User: The target is a glutathione S-transferase C-terminal domain-containing protein from an unclassified Nostoc: MNTMNTKPVKLNQLSTLSTTRTRGLGRLAHDCQAILSTIFKNLIDSLDYWETILSKQRYLCGNQLTQADICLFTTLYCFDSVYYVLFKCNLRRILDYPNLWNYLKDLYQHPGFKVTCNLDYTKRAYYMSMTEINPNRIVPKGPIVDFDEIHDRVRL

The starting design is a 63-residue minibinder: MRVDLDELGVTDPEDREIRREAERYARELARRFPDPALSFPQRFQFVLIQLYLRRPGRRIYFR

Where do they meet?

Reply: The binder's second helix lies across target I70, F73, T74, F113 and T116, with hydrogen bonds to target Y83 and Y126 around its start. Its N-terminal loop reaches target Y121 and R124. Every structure and binding outcome here is computed, not measured.

User: Taking that design as the baseline, what do the binder swaps R32A, I49V and F62V do?

Reply: R32 in helix 1 has no lasting contact. I49 in helix 2 nestles among target I70, F73, F113 and T116, and loop residue F62 meets target T16 and L65. Predicted affinity decreases sharply, and no reliable pose emerges. Smaller side chains may leave hydrophobic surfaces uncovered, but the swaps cannot be separated.

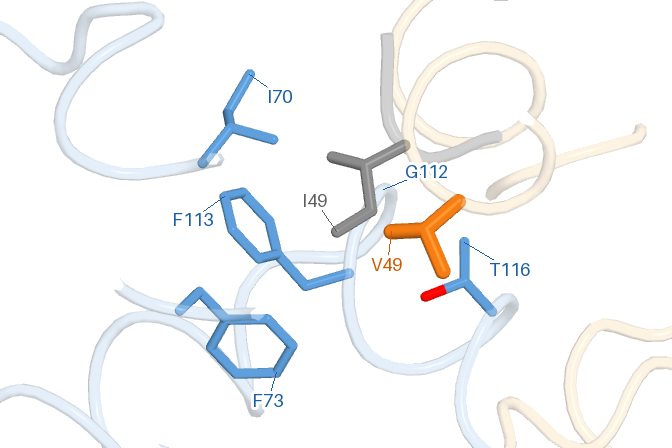
I49V laid onto the earlier pose near target I70, F73, F113 and T116, with the old side chain gray, the new one orange and target residues blue. These views use one predicted model apiece and draw its polar contacts as dashes; the text follows the consensus of the predictions, so the two can differ.

User: What about V3K with I60F?

Reply: Both are in loops, where V3 grazes target Y121 and I60 has no regular partner. The mutant ranks far lower. It cannot be placed with confidence, and the sparse original contacts do not explain why.

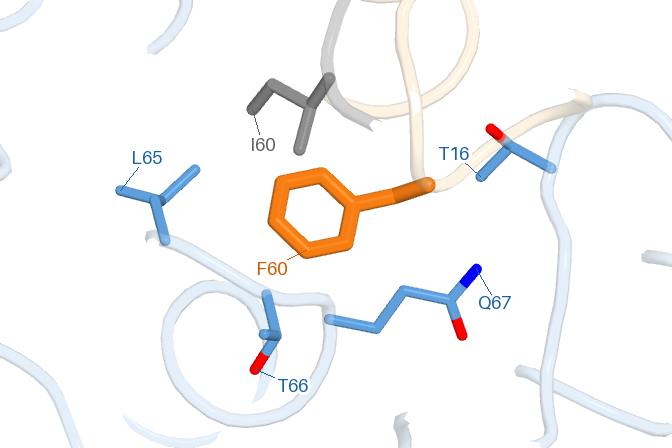
I60F laid onto the earlier pose, beside target T16, L65, T66 and Q67.

User: And Q42N with F46Q, in helix 2?

Reply: Q42 touches target F40 and T74 and hydrogen-bonds to T75 and Y83, while F46 rests against target C32, I70 and C71. Predicted affinity increases, making this the baseline. N42 now bonds to target Y83 and Y126, and Q46 keeps target I70 and C71 while bonding to T74. The binder shifts, giving up helix 1 contacts. These amides may suit the local hydroxyl groups, though neither earns credit alone.

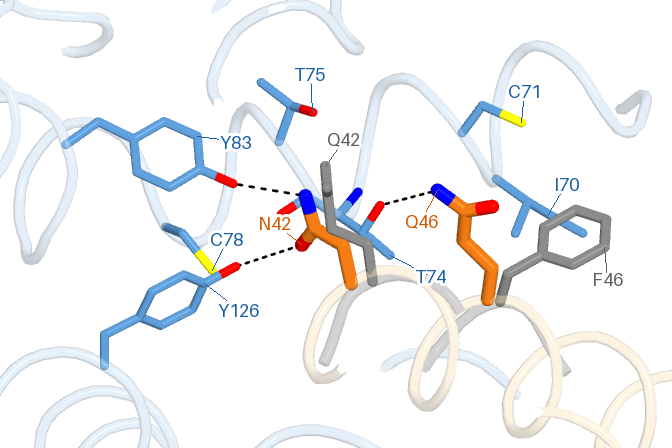
F46Q and Q42N near target I70, T74, Y83 and Y126, with the old binder laid onto the new pose.

User: How do R58K and I60R fare?

Reply: In the C-terminal loop, R58 brushes target P111 and I60 leans on target L65. Predicted affinity is about the same, so the baseline stays. Neither new residue holds a contact, suggesting the old ones contribute little.

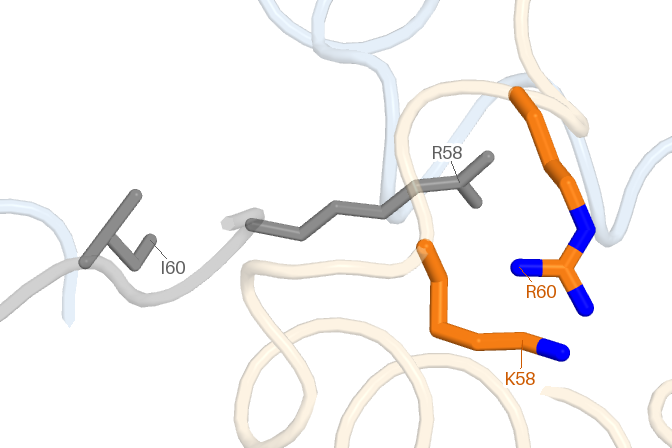
I60R and R58K, with the old binder laid onto the new pose.

User: What happens with N42E, Q45P and L48Y?

Reply: All lie in helix 2. N42 bonds to target Y83 and Y126, Q45 touches target T74 and bonds to T116, and L48 also meets that T116. The mutant ranks much lower, with no dependable pose. Proline could disrupt the helix, although the added charge or bulk may also hurt.

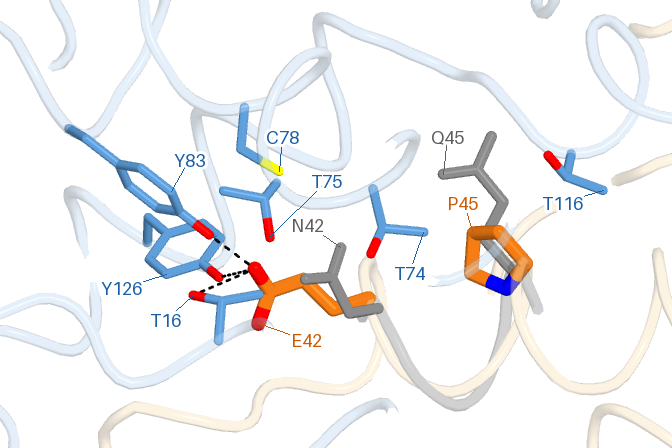
N42E and Q45P near target T74, Y83, T116 and Y126.

User: And Q45E with I60L?

Reply: Q45 bonds to both the side chain and backbone of target T116, and I60 touches target L65. The modelled interaction gets weaker. E45 keeps the side-chain bond but loses the backbone one, and L60 has no stable partner. Glutamate lacks glutamine's hydrogen-bond donor, which may account for part of the loss.

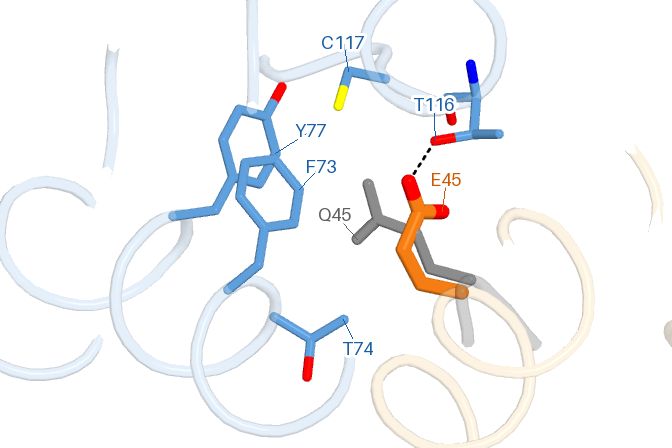
Q45E among target F73, T74, Y77, T116 and C117.

User: What about the loop swaps E7S and F62K?

Reply: E7 lies against target Y121 and forms a salt bridge with R124, while F62 now only skims target Q67. The ranking hardly moves, and the baseline stands. S7 loses the salt bridge and K62 makes no lasting contact, so that charge pair seems dispensable.

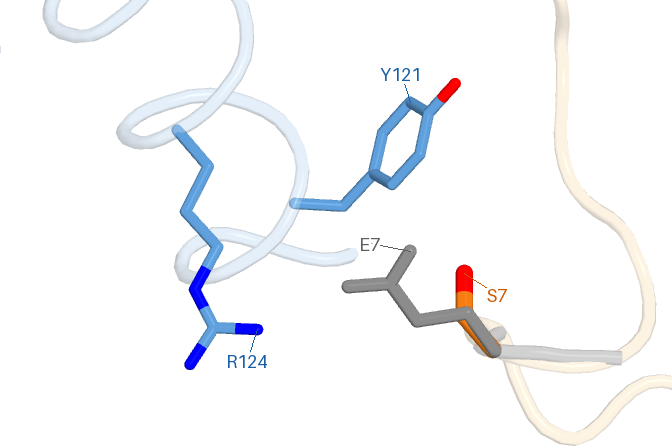
E7S beside target Y121 and R124.

User: How about S39F, Q45L and I49Q?

Reply: S39, just before helix 2, bonds to target Y126, Q45 bonds to target T116, and I49 covers target I70, F73 and F113. Predicted affinity is far lower. F39 reaches target F87 and M130, and L45 reaches target Y77, but both lose their hydrogen bonds. Q49 bonds to target T116 while leaving I70 and F113. Polarity may now be mismatched at any of these sites.

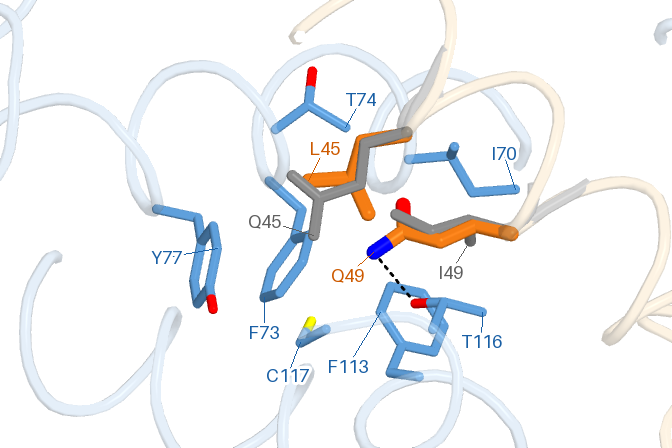
I49Q and Q45L near target I70, F73, Y77 and T116, with the old binder laid onto the new pose.

User: And N42T with R63S?

Reply: N42 bonds to target Y83 and Y126, and terminal R63 grazes target T66. Predicted affinity is essentially unchanged, and neither swap is kept. T42 retains only the bond to target Y126, and S63 has no partner. Another small polar residue appears tolerable at 42.

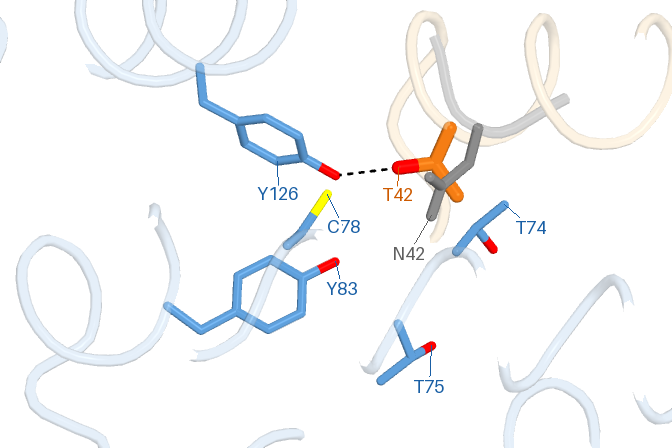
N42T near target T74, Y83 and Y126.

User: What do R19F, Y25E and P56R do?

Reply: In helix 1, R19 bonds to the backbone of target V115, while Y25 no longer holds a contact. Nor does P56, at the end of helix 2. This mutant ranks higher and becomes the baseline. F19 merely brushes target V115, and E25 and R56 find no steady partners. The pose shifts, bringing binder P41 against target A125, but the contacts leave the gain largely unexplained.

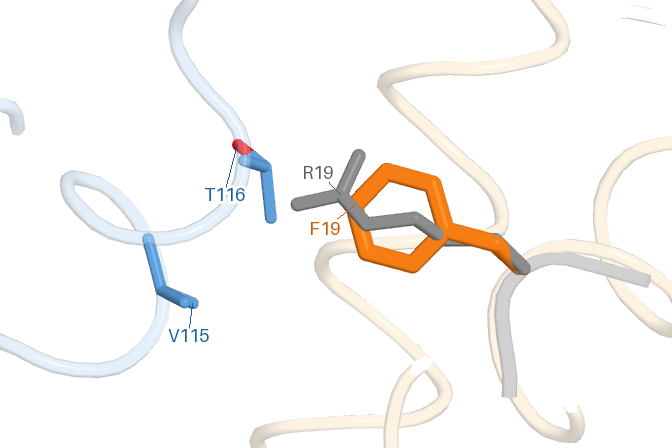
R19F beside target V115 and T116.

User: What about A37L with R58K?

Reply: Both are loop residues. The backbone of A37 bonds to target Y83 and Y126, and R58 has no regular contact. The modelled interaction gets stronger, so both swaps join the baseline. L37 keeps those bonds and adds packing against target Y83 and F87, while K58 just grazes target L65. Leucine covering aromatic rings is a plausible reason, though it is not tested alone.

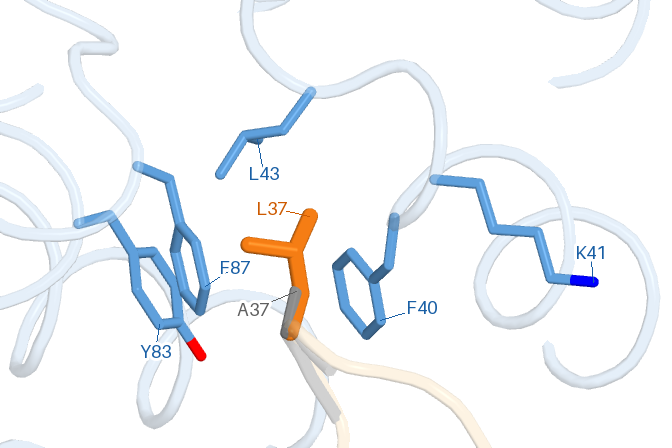
A37L near target F40, Y83 and F87, with the old binder laid onto the new pose.

User: And Q45F with R63S?

Reply: Q45 sits against target T74 and Y77 and bonds to T116, whereas R63 has no stable contact. Predicted affinity decreases greatly. F45 reaches further, to target F73 and C117, but loses the hydrogen bond, and the binder shifts. Since R63S is tolerated alongside N42T, the ring is the likelier cause, despite its extra packing.

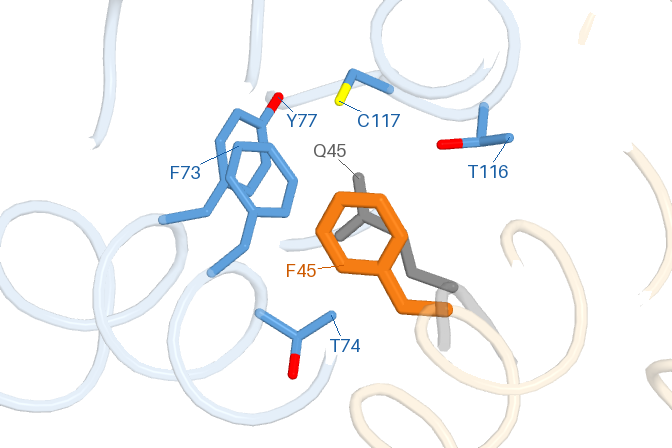
Q45F among target F73, T74, Y77, T116 and C117.

User: How do Q50N and Y52F fare, in helix 2?

Reply: Q50 touches and bonds to target Q67, and Y52 lies over target G112 and V115. The mutant ranks about level, leaving the baseline in place. N50 preserves the bond and F52 still covers target V115, which may be enough.

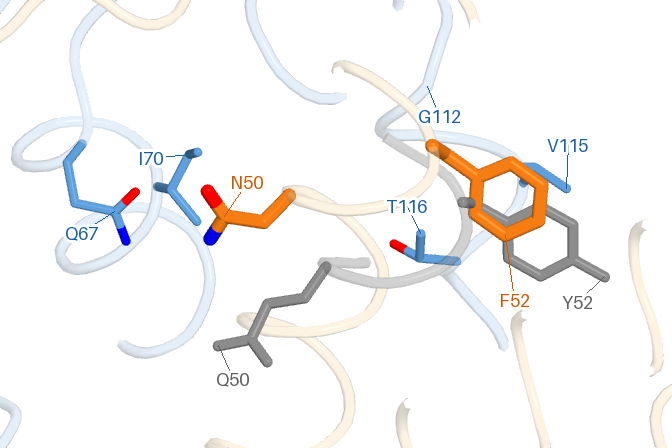
Y52F and Q50N near target Q67, G112 and V115.

User: What happens with L37P and L48I?

Reply: L37 covers target Y83 and F87, and L48 meets target T116. Predicted affinity is lower. Both replacements keep their partners, but the pose shifts: binder Q50 loses its bond to target Q67, L53 leaves target F113, and R56 leaves target P111. A stiffer loop or a beta-branched helix residue may unseat the far end of helix 2.

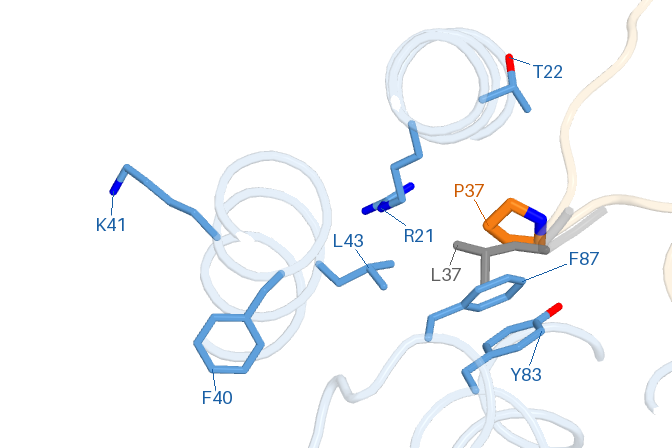
L37P near target F40, Y83 and F87.

User: And Y52F with F62Q?

Reply: Y52 rests on target G112 and V115, and F62 skims target L28 and Q67. The modelled interaction holds roughly steady, and the baseline is retained. F52 keeps target V115 and Q62 brushes target Q67, suggesting that neither the hydroxyl at 52 nor the ring at 62 matters much here.

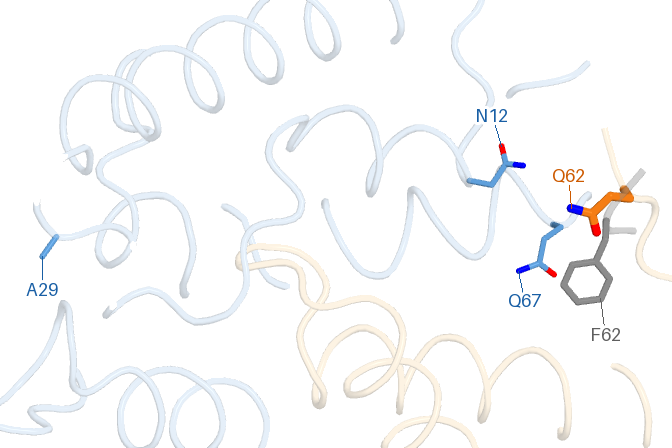
F62Q near target N12, A29 and Q67.

User: What about Q45Y with I60L?

Reply: Q45 contacts target T74 and Y77 and bonds to T116, and I60 now leans on target Q67. The modelled interaction gets much weaker. Y45 bonds instead to target T122 and the N118 backbone, L60 loses contact, and binder L53 leaves target I70. Tyrosine may be too bulky for this seat, though I60L could contribute.

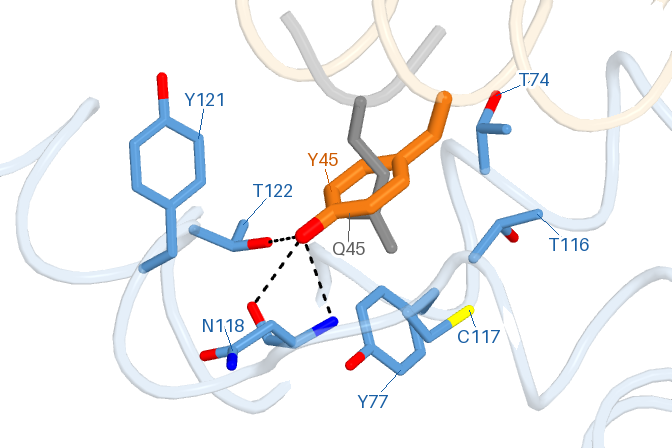
Q45Y near target T74, T116, N118 and T122.

User: And L37A, N42S and Q46F?

Reply: L37 covers target Y83 and F87, N42 bonds to target T74 and Y83, and Q46 touches target I70 and C71 while bonding to T74. The mutant ranks lower. A37 loses its backbone bonds and meets target K41, S42 bonds to target Y126, and F46 gains target A29 and C32 but cannot bond to T74. Losing the network around target T74 and Y83 probably outweighs the new packing.

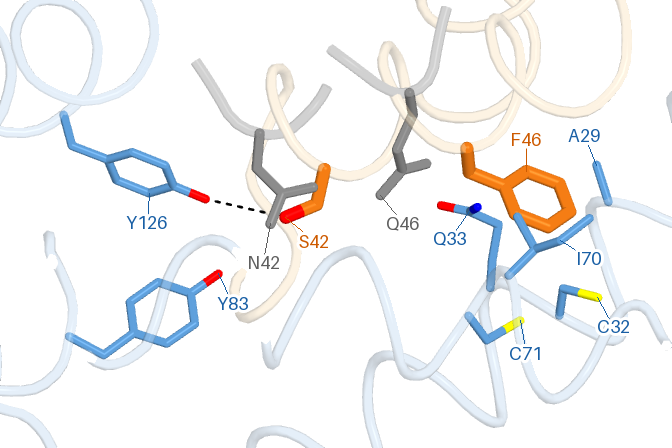
Q46F and N42S near target C32, I70, C71 and Y126, with the old binder laid onto the new pose.

User: Which design comes out best overall?

Reply: It is the baseline carrying R19F, Y25E, A37L, Q42N, F46Q, P56R and R58K. Its predicted affinity is far higher than the starting design's, and its interface is modelled with confidence.

Its sequence is: MRVDLDELGVTDPEDREIFREAEREARELARRFPDPLLSFPNRFQQVLIQLYLRRRGKRIYFR

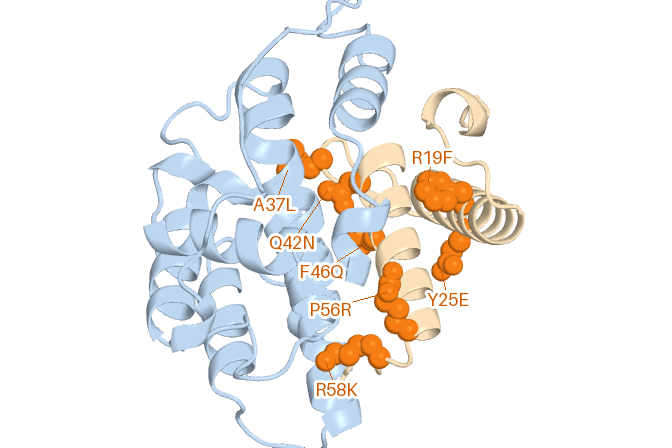
The whole final complex, with the target pale blue, the binder pale orange and side chains that differ from the start as orange spheres.

User: What does this target want from a binder?

Reply: The predictions favor a helix that combines hydrophobic packing with well-placed amides, although the grouped swaps make each position's role an inference. Binder I49 and L53 supply nonpolar side chains for target I70 and F113. A small polar residue at 42 and glutamine at 46 suit the hydroxyls around target T74 and Y83. Just before the helix, leucine at 37 covers target Y83 and F87 while its backbone makes hydrogen bonds.

Glutamine at 45, bonding to target T116, is the most consistent preference: every mutant replacing it ranks lower, whether with an acidic, aliphatic or aromatic residue or with proline. The predictions also argue against a smaller or polar residue at 49, and possibly proline at 37. They are more forgiving of changes to the salt bridge at 7, the amide length at 50 and the hydroxyl at 52. Above all, they favor keeping the central hydrogen bonds over trading them for extra packing.